Interviewer: A leucine at the end of a helix in chorismate mutase offers its backbone to a nanobody's CDR3 loop. The target sequence is: MIAIRGAITVNVDSKEAILEGTELMLRTIIEENNLNDDEIISIVFSATKDLTQIYPAVAARNLGITCASLLCVQEMYVAESLAKCLRILMHVEKNLLQKDIKHVYLRDAKILRPDLTKKG

The starting nanobody is: QVQLVESGGGSVQAGGSLRLSCVASGDTYLIRISGWFRQAPGKEREGVAALDTRDGSTYYADSVKGRFTVSLDNAKNTVYLQMNSLKPEDTALYYCAAVGIGFSNTLDPEKYQYWGQGTQVTVSA

In silico complex, binder last:
Amino acid sequence: MIAIRGAITVNVDSKEAILEGTELMLRTIIEENNLNDDEIISIVFSATKDLTQIYPAVAARNLGITCASLLCVQEMYVAESLAKCLRILMHVEKNLLQKDIKHVYLRDAKILRPDLTKKG
Amino acid sequence: QVQLVESGGGSVQAGGSLRLSCVASGDTYLIRISGWFRQAPGKEREGVAALDTRDGSTYYADSVKGRFTVSLDNAKNTVYLQMNSLKPEDTALYYCAAVGIGFSNTLDPEKYQYWGQGTQVTVSA
């Protein structure tokens, strides 16, 4: 079992922005790691408290993710932390090495993992 | 927010051919796998053919292998099902379907998110 992280920011608290951002983040993880639906065991979504208009897990359903267990949580508040941020923790059952996993940090969320290879 | 519209159904004698079309519109970036399904009266919906748009892989039910070919025209957002050597057993309502993620049993209708309304194919003896 392996774990994949993702994060993205959106520019406005709206259903459309939350869905678009979450769909982009999920699609990127799936494509870069060559994942199928039955390989995804669980996805925990977090949203900062300034994102309120829809559950990010709806984006998983729009992509047709049906096997994974989904949970949405509010991101723990930390003063001066990144605003309008969506994150995921995904557990995957696939014959991959943890070192070969591609974590995904998009838009302003790139600042969360400055130690990843190829700073963007 | 993907709409799928089938066309090309009709009546044909056994041994004949038909080509079905499925035009996708809306948020077509949500489509990874496109599939064709069919349902005859009194039977459950069954997978016929599918195409993975990422790598071009195709999948066929054993009952149609060698006779049916699925293909994609990306420029038109259209998936085709070429049906050759038709048999009366192929008579059914044919549906186009799509989903945004790959999965191991590509002919499982329960995995598909978006569905068309269907087009009738009737093959007479």

Designer: Numbering runs sequentially along each chain, without an antibody scheme. All structures and outcomes here are computed, and none is confirmed by experiment.

Interviewer: In round one, binder G102 makes a backbone hydrogen bond with target D37. What's the likely effect of G102→E?

Designer: Likely a loss in binding. The complex has no reliable predicted arrangement, perhaps because the target's acidic D37 and D38 repel glutamate.

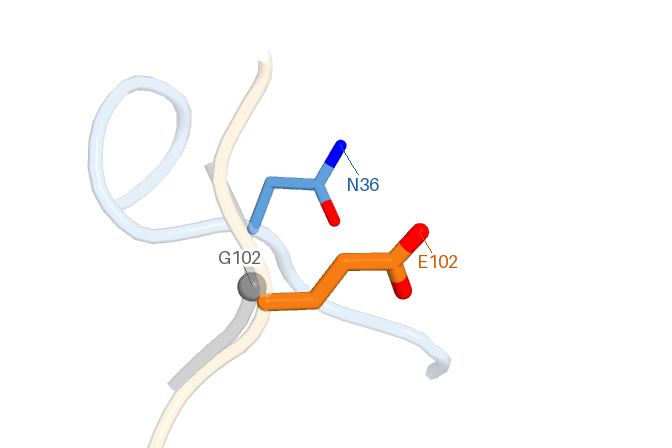
G102→E beside target N36, with the old residue gray, the new one orange and the target blue. Only one of the repeated predictions is pictured each time, with dashes for its possible hydrogen bonds; the description keeps to bonds found in a majority of the models.

Interviewer: Binder S104 grazes target D38. Briefly: S104→I and binding?

Designer: Greatly impairs it, by prediction. Again the placement is uncertain; a greasy, branched side chain may suit this acidic edge poorly.

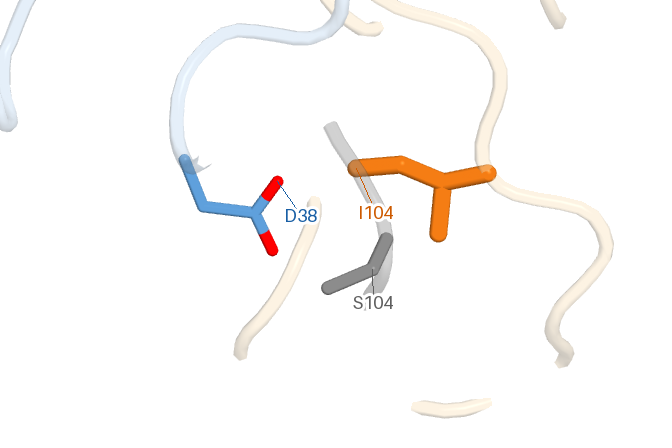
S104→I beside target D38.

Interviewer: Back to binder G102 and its backbone bond with target D37. Is binding lost with G102→R?

Designer: No, a gain is predicted, and the substitution carries forward. Arginine keeps that bond and adds hydrogen bonds to target N34 and N36. These probably outweigh the ones binder R54 loses to target E31 and N34.

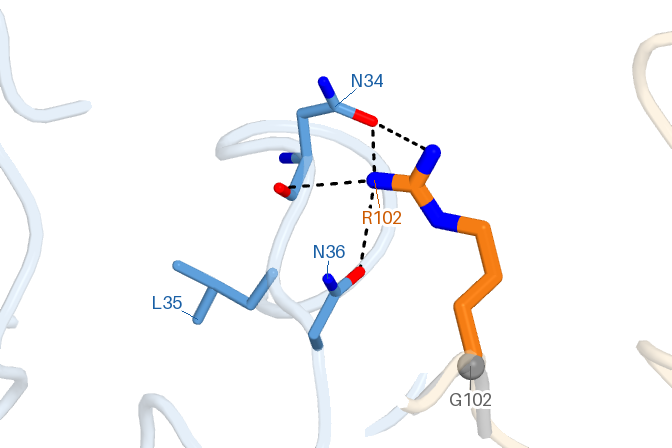
G102→R with target N34, L35 and N36.

Interviewer: In CDR1, Y29 rests against target E23 and R27, hydrogen bonding to E23. How does Y29→P stack up against the best design so far?

Designer: Behind it on predicted binding. Proline only brushes target R27, so the ring's packing is probably missed.

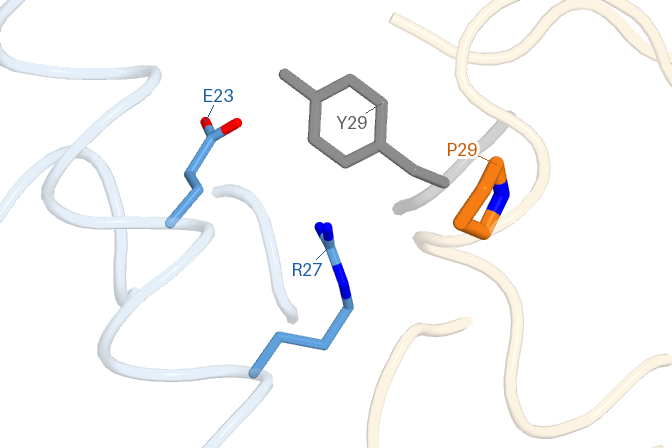
Y29→P with target E23 and R27.

Interviewer: In CDR3, Q113 skims target R61, N62 and G64. Quick check on Q113→L: gain, loss, or wash?

Designer: A large predicted gain, so it joins R102 in the best design so far. Leucine settles against target N62, plausibly covering that surface without the cost of stripping water from glutamine's amide.

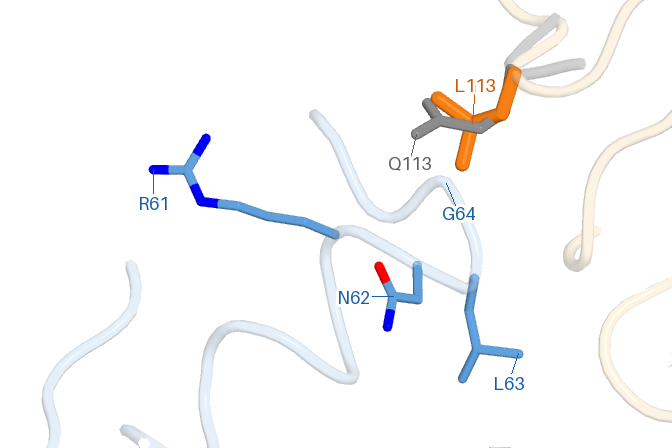
Q113→L with target R61 through G64.

Interviewer: Binder G100 bonds backbone to backbone with target L63, that helix-end leucine. What's G100→S likely to do?

Designer: Cause a large loss in modelled binding. Serine touches L63, but the backbone bond disappears, and binder Y29 loses target E23. The loop may need glycine's flexibility to approach closely.

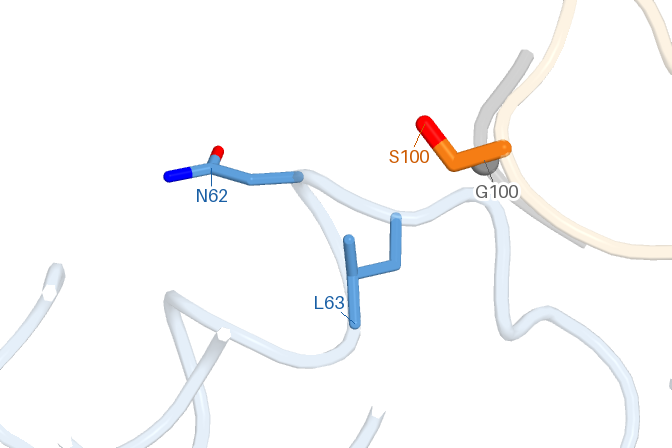
G100→S with target N62 and L63.

Interviewer: Binder L30, in CDR1, nestles against target E23, N62 and L63. In short: L30→S and binding?

Designer: Predicted to impair it badly. Serine makes no lasting contact, and binder Y29 loses target E23. Serine is probably too small to span these helices.

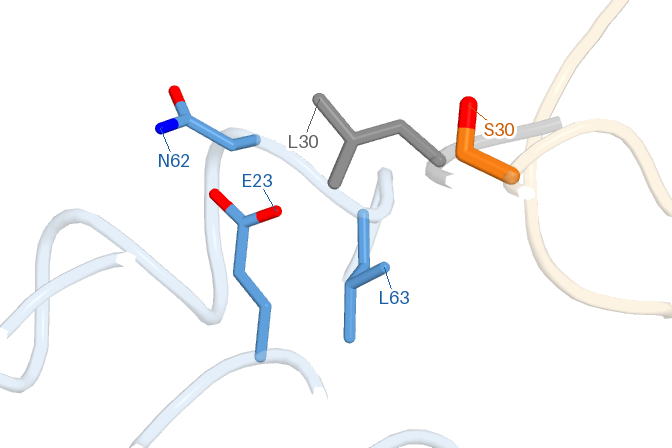
L30→S with target E23, N62 and L63.

Interviewer: Binder S104 now hydrogen bonds to target D38. Is binding lost with S104→Q?

Designer: No, it's predicted to be roughly preserved. Glutamine keeps the bond and adds packing against D38, suggesting that a polar partner suffices. Serine stays.

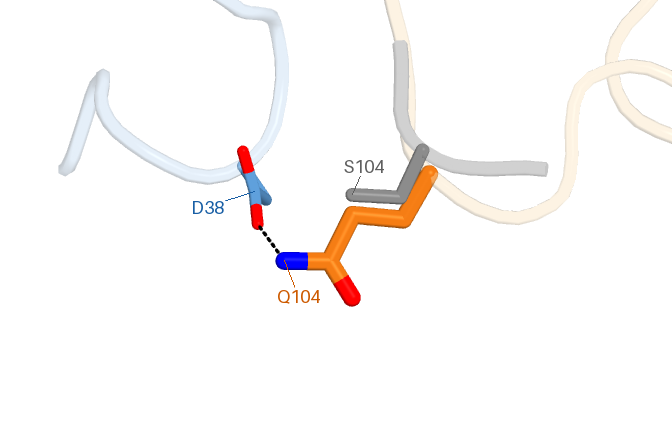
S104→Q beside target D38.

Interviewer: Return to binder L30, against target E23, N62 and L63. How does L30→F compare with the best design so far?

Designer: Far behind on computed binding. The ring contacts target E23, R27 and L63 but misses N62, while binder Y29 loses E23. Its bulk may displace that neighbour.

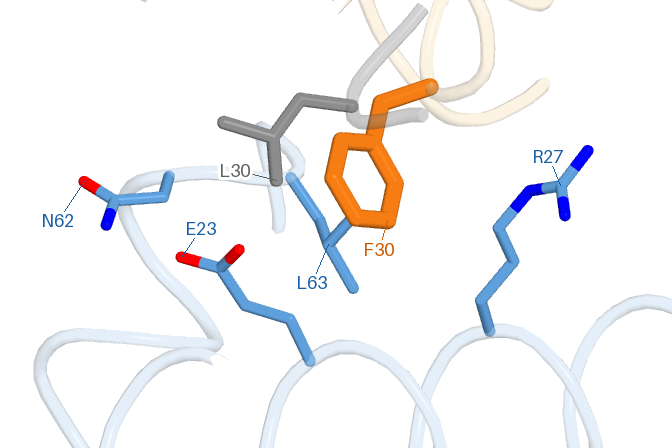
L30→F with target E23, R27, N62 and L63.

Interviewer: And G100→F, replacing the glycine bonded to target L63's backbone: gain, loss, or wash?

Designer: A predicted loss. Phenylalanine leans on L63 without the backbone bond, and binder Y29 loses its packing against target E23 and R27, suggesting a shift that spreads to CDR1.

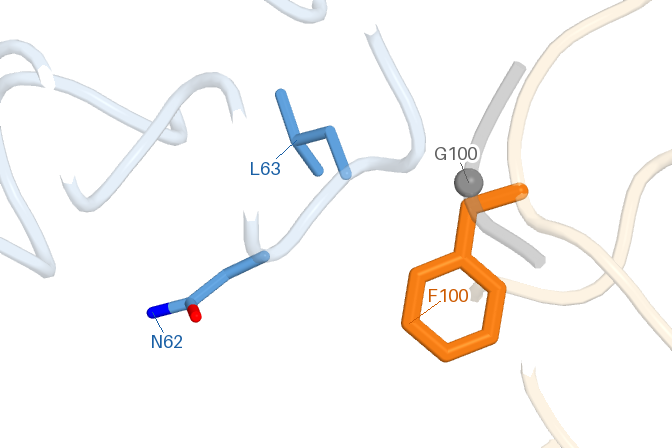
G100→F with target N62 and L63.

Interviewer: Binder Y29 lies against target E23 and R27, hydrogen bonding to both. What's the likely effect of Y29→F?

Designer: Likely no real change, so tyrosine stays. Phenylalanine loses the E23 bond, keeps the packing and its backbone bond to R27, and also touches target L24. The ring seems to matter more than the hydroxyl.

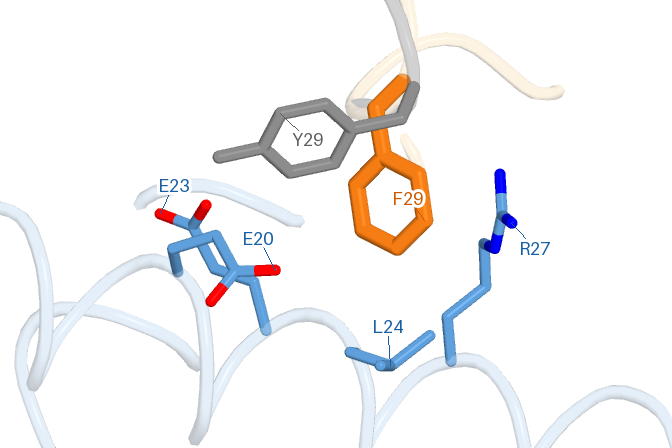
Y29→F with target E20, E23, L24 and R27.

Interviewer: Binder I101 sits against target I30, N36 and D37, with a backbone bond to L63. Briefly: I101→R and binding?

Designer: Severely impairs it in the prediction. No dependable arrangement emerges, possibly because a long, charged side chain fits poorly against the target's nonpolar I30.

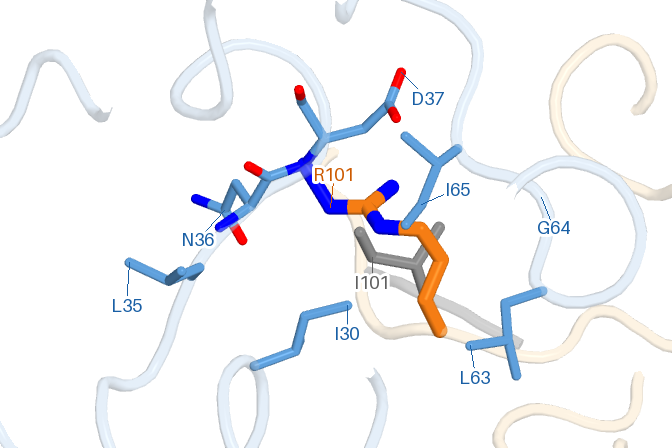
I101→R amid target residues including I30, N36, D37 and L63.

Interviewer: In CDR1, R32 scarcely reaches target E31. Is binding lost with R32→K?

Designer: Yes, predicted binding declines sharply, although lysine gains packing and a salt bridge with E31. Binder R102 loses its bond to target N34's backbone, but the contacts don't readily explain so large a drop.

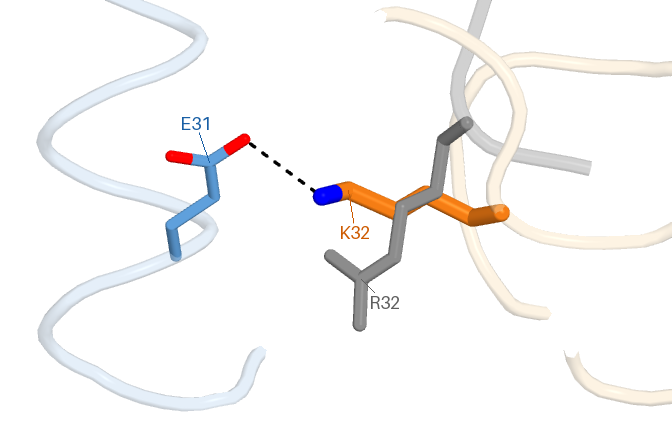
R32→K beside target E31.

Interviewer: Binder L113 rests on target N62. Where does L113→E stand against the best design so far?

Designer: Far behind on expected binding. Glutamate merely grazes target R61 and N62. As with the original glutamine, a polar tip seems less able to settle here than leucine.

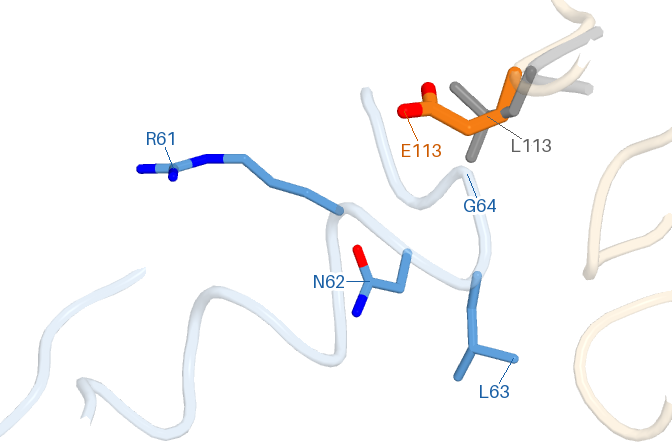
L113→E with target R61 through G64.

Interviewer: Take binder I101 again, touching target I30, N36 and D37 and bonded to L63. I101→E: gain, loss, or wash?

Designer: A large predicted loss, with no trustworthy placement. Both charges fare badly, suggesting a need for nonpolar packing, and target D37 may also repel glutamate.

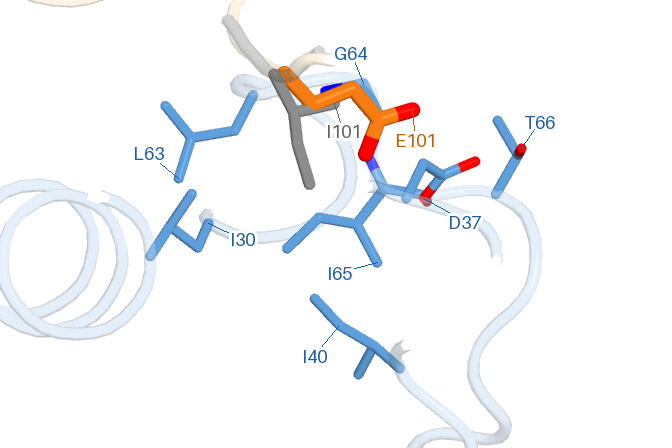
I101→E laid onto the earlier design's pose, with target residues including I30, D37 and L63.

Interviewer: What's the likely effect of G100→I, where the binder's glycine bonds to target L63's backbone?

Designer: Likely a large loss in binding. Isoleucine contacts L63 and binder I101 gains packing against target L63 and I65, but position 100 loses its backbone bond and binder Y29 its packing. Small, aromatic and branched replacements all break that bond, so the geometry probably requires glycine.

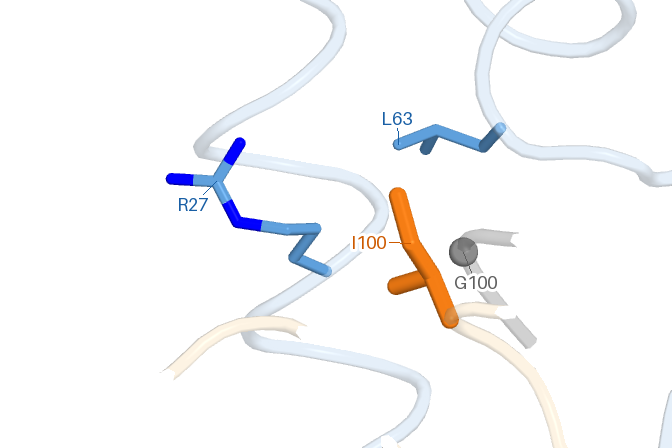
G100→I with target R27 and L63.

Interviewer: Which design is best overall?

Designer: The one carrying G102→R and Q113→L, with a confidently modelled interface and far better predicted binding than the start: QVQLVESGGGSVQAGGSLRLSCVASGDTYLIRISGWFRQAPGKEREGVAALDTRDGSTYYADSVKGRFTVSLDNAKNTVYLQMNSLKPEDTALYYCAAVGIRFSNTLDPEKYLYWGQGTQVTVSA

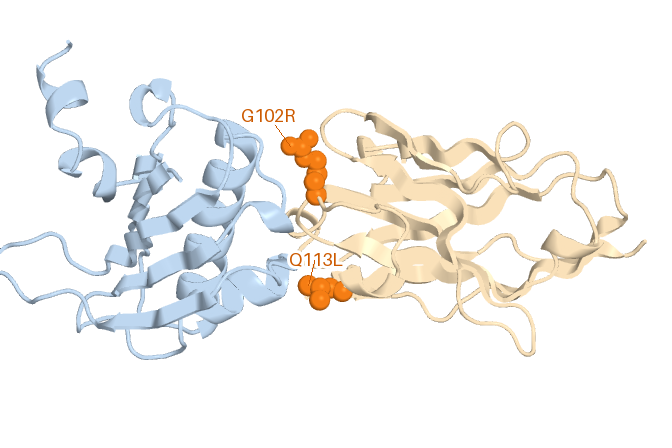
The final complex, with the target pale blue, the binder pale orange and the changed side chains as orange spheres.

Interviewer: So what does this target want from a binder?

Designer: The predictions favor a CDR3 held by backbone bonds to target L63 and D37. That means glycine at 100, nonpolar isoleucine at 101 against target I30, and arginine at 102 reaching target N34 and N36. They also favor a polar residue at 104 for target D38 and leucine at 113 on target N62. In CDR1, they prefer an aromatic ring at 29 and leucine's size and shape at 30. Binder R54, K111 and Y114 add polar contacts, though no substitution tests them.

They argue against replacing G100, putting a charge at 101, or placing glutamate at 102 or 113. Proline at 29, serine or phenylalanine at 30, isoleucine at 104 and even the conservative lysine at 32 are also predicted to weaken binding.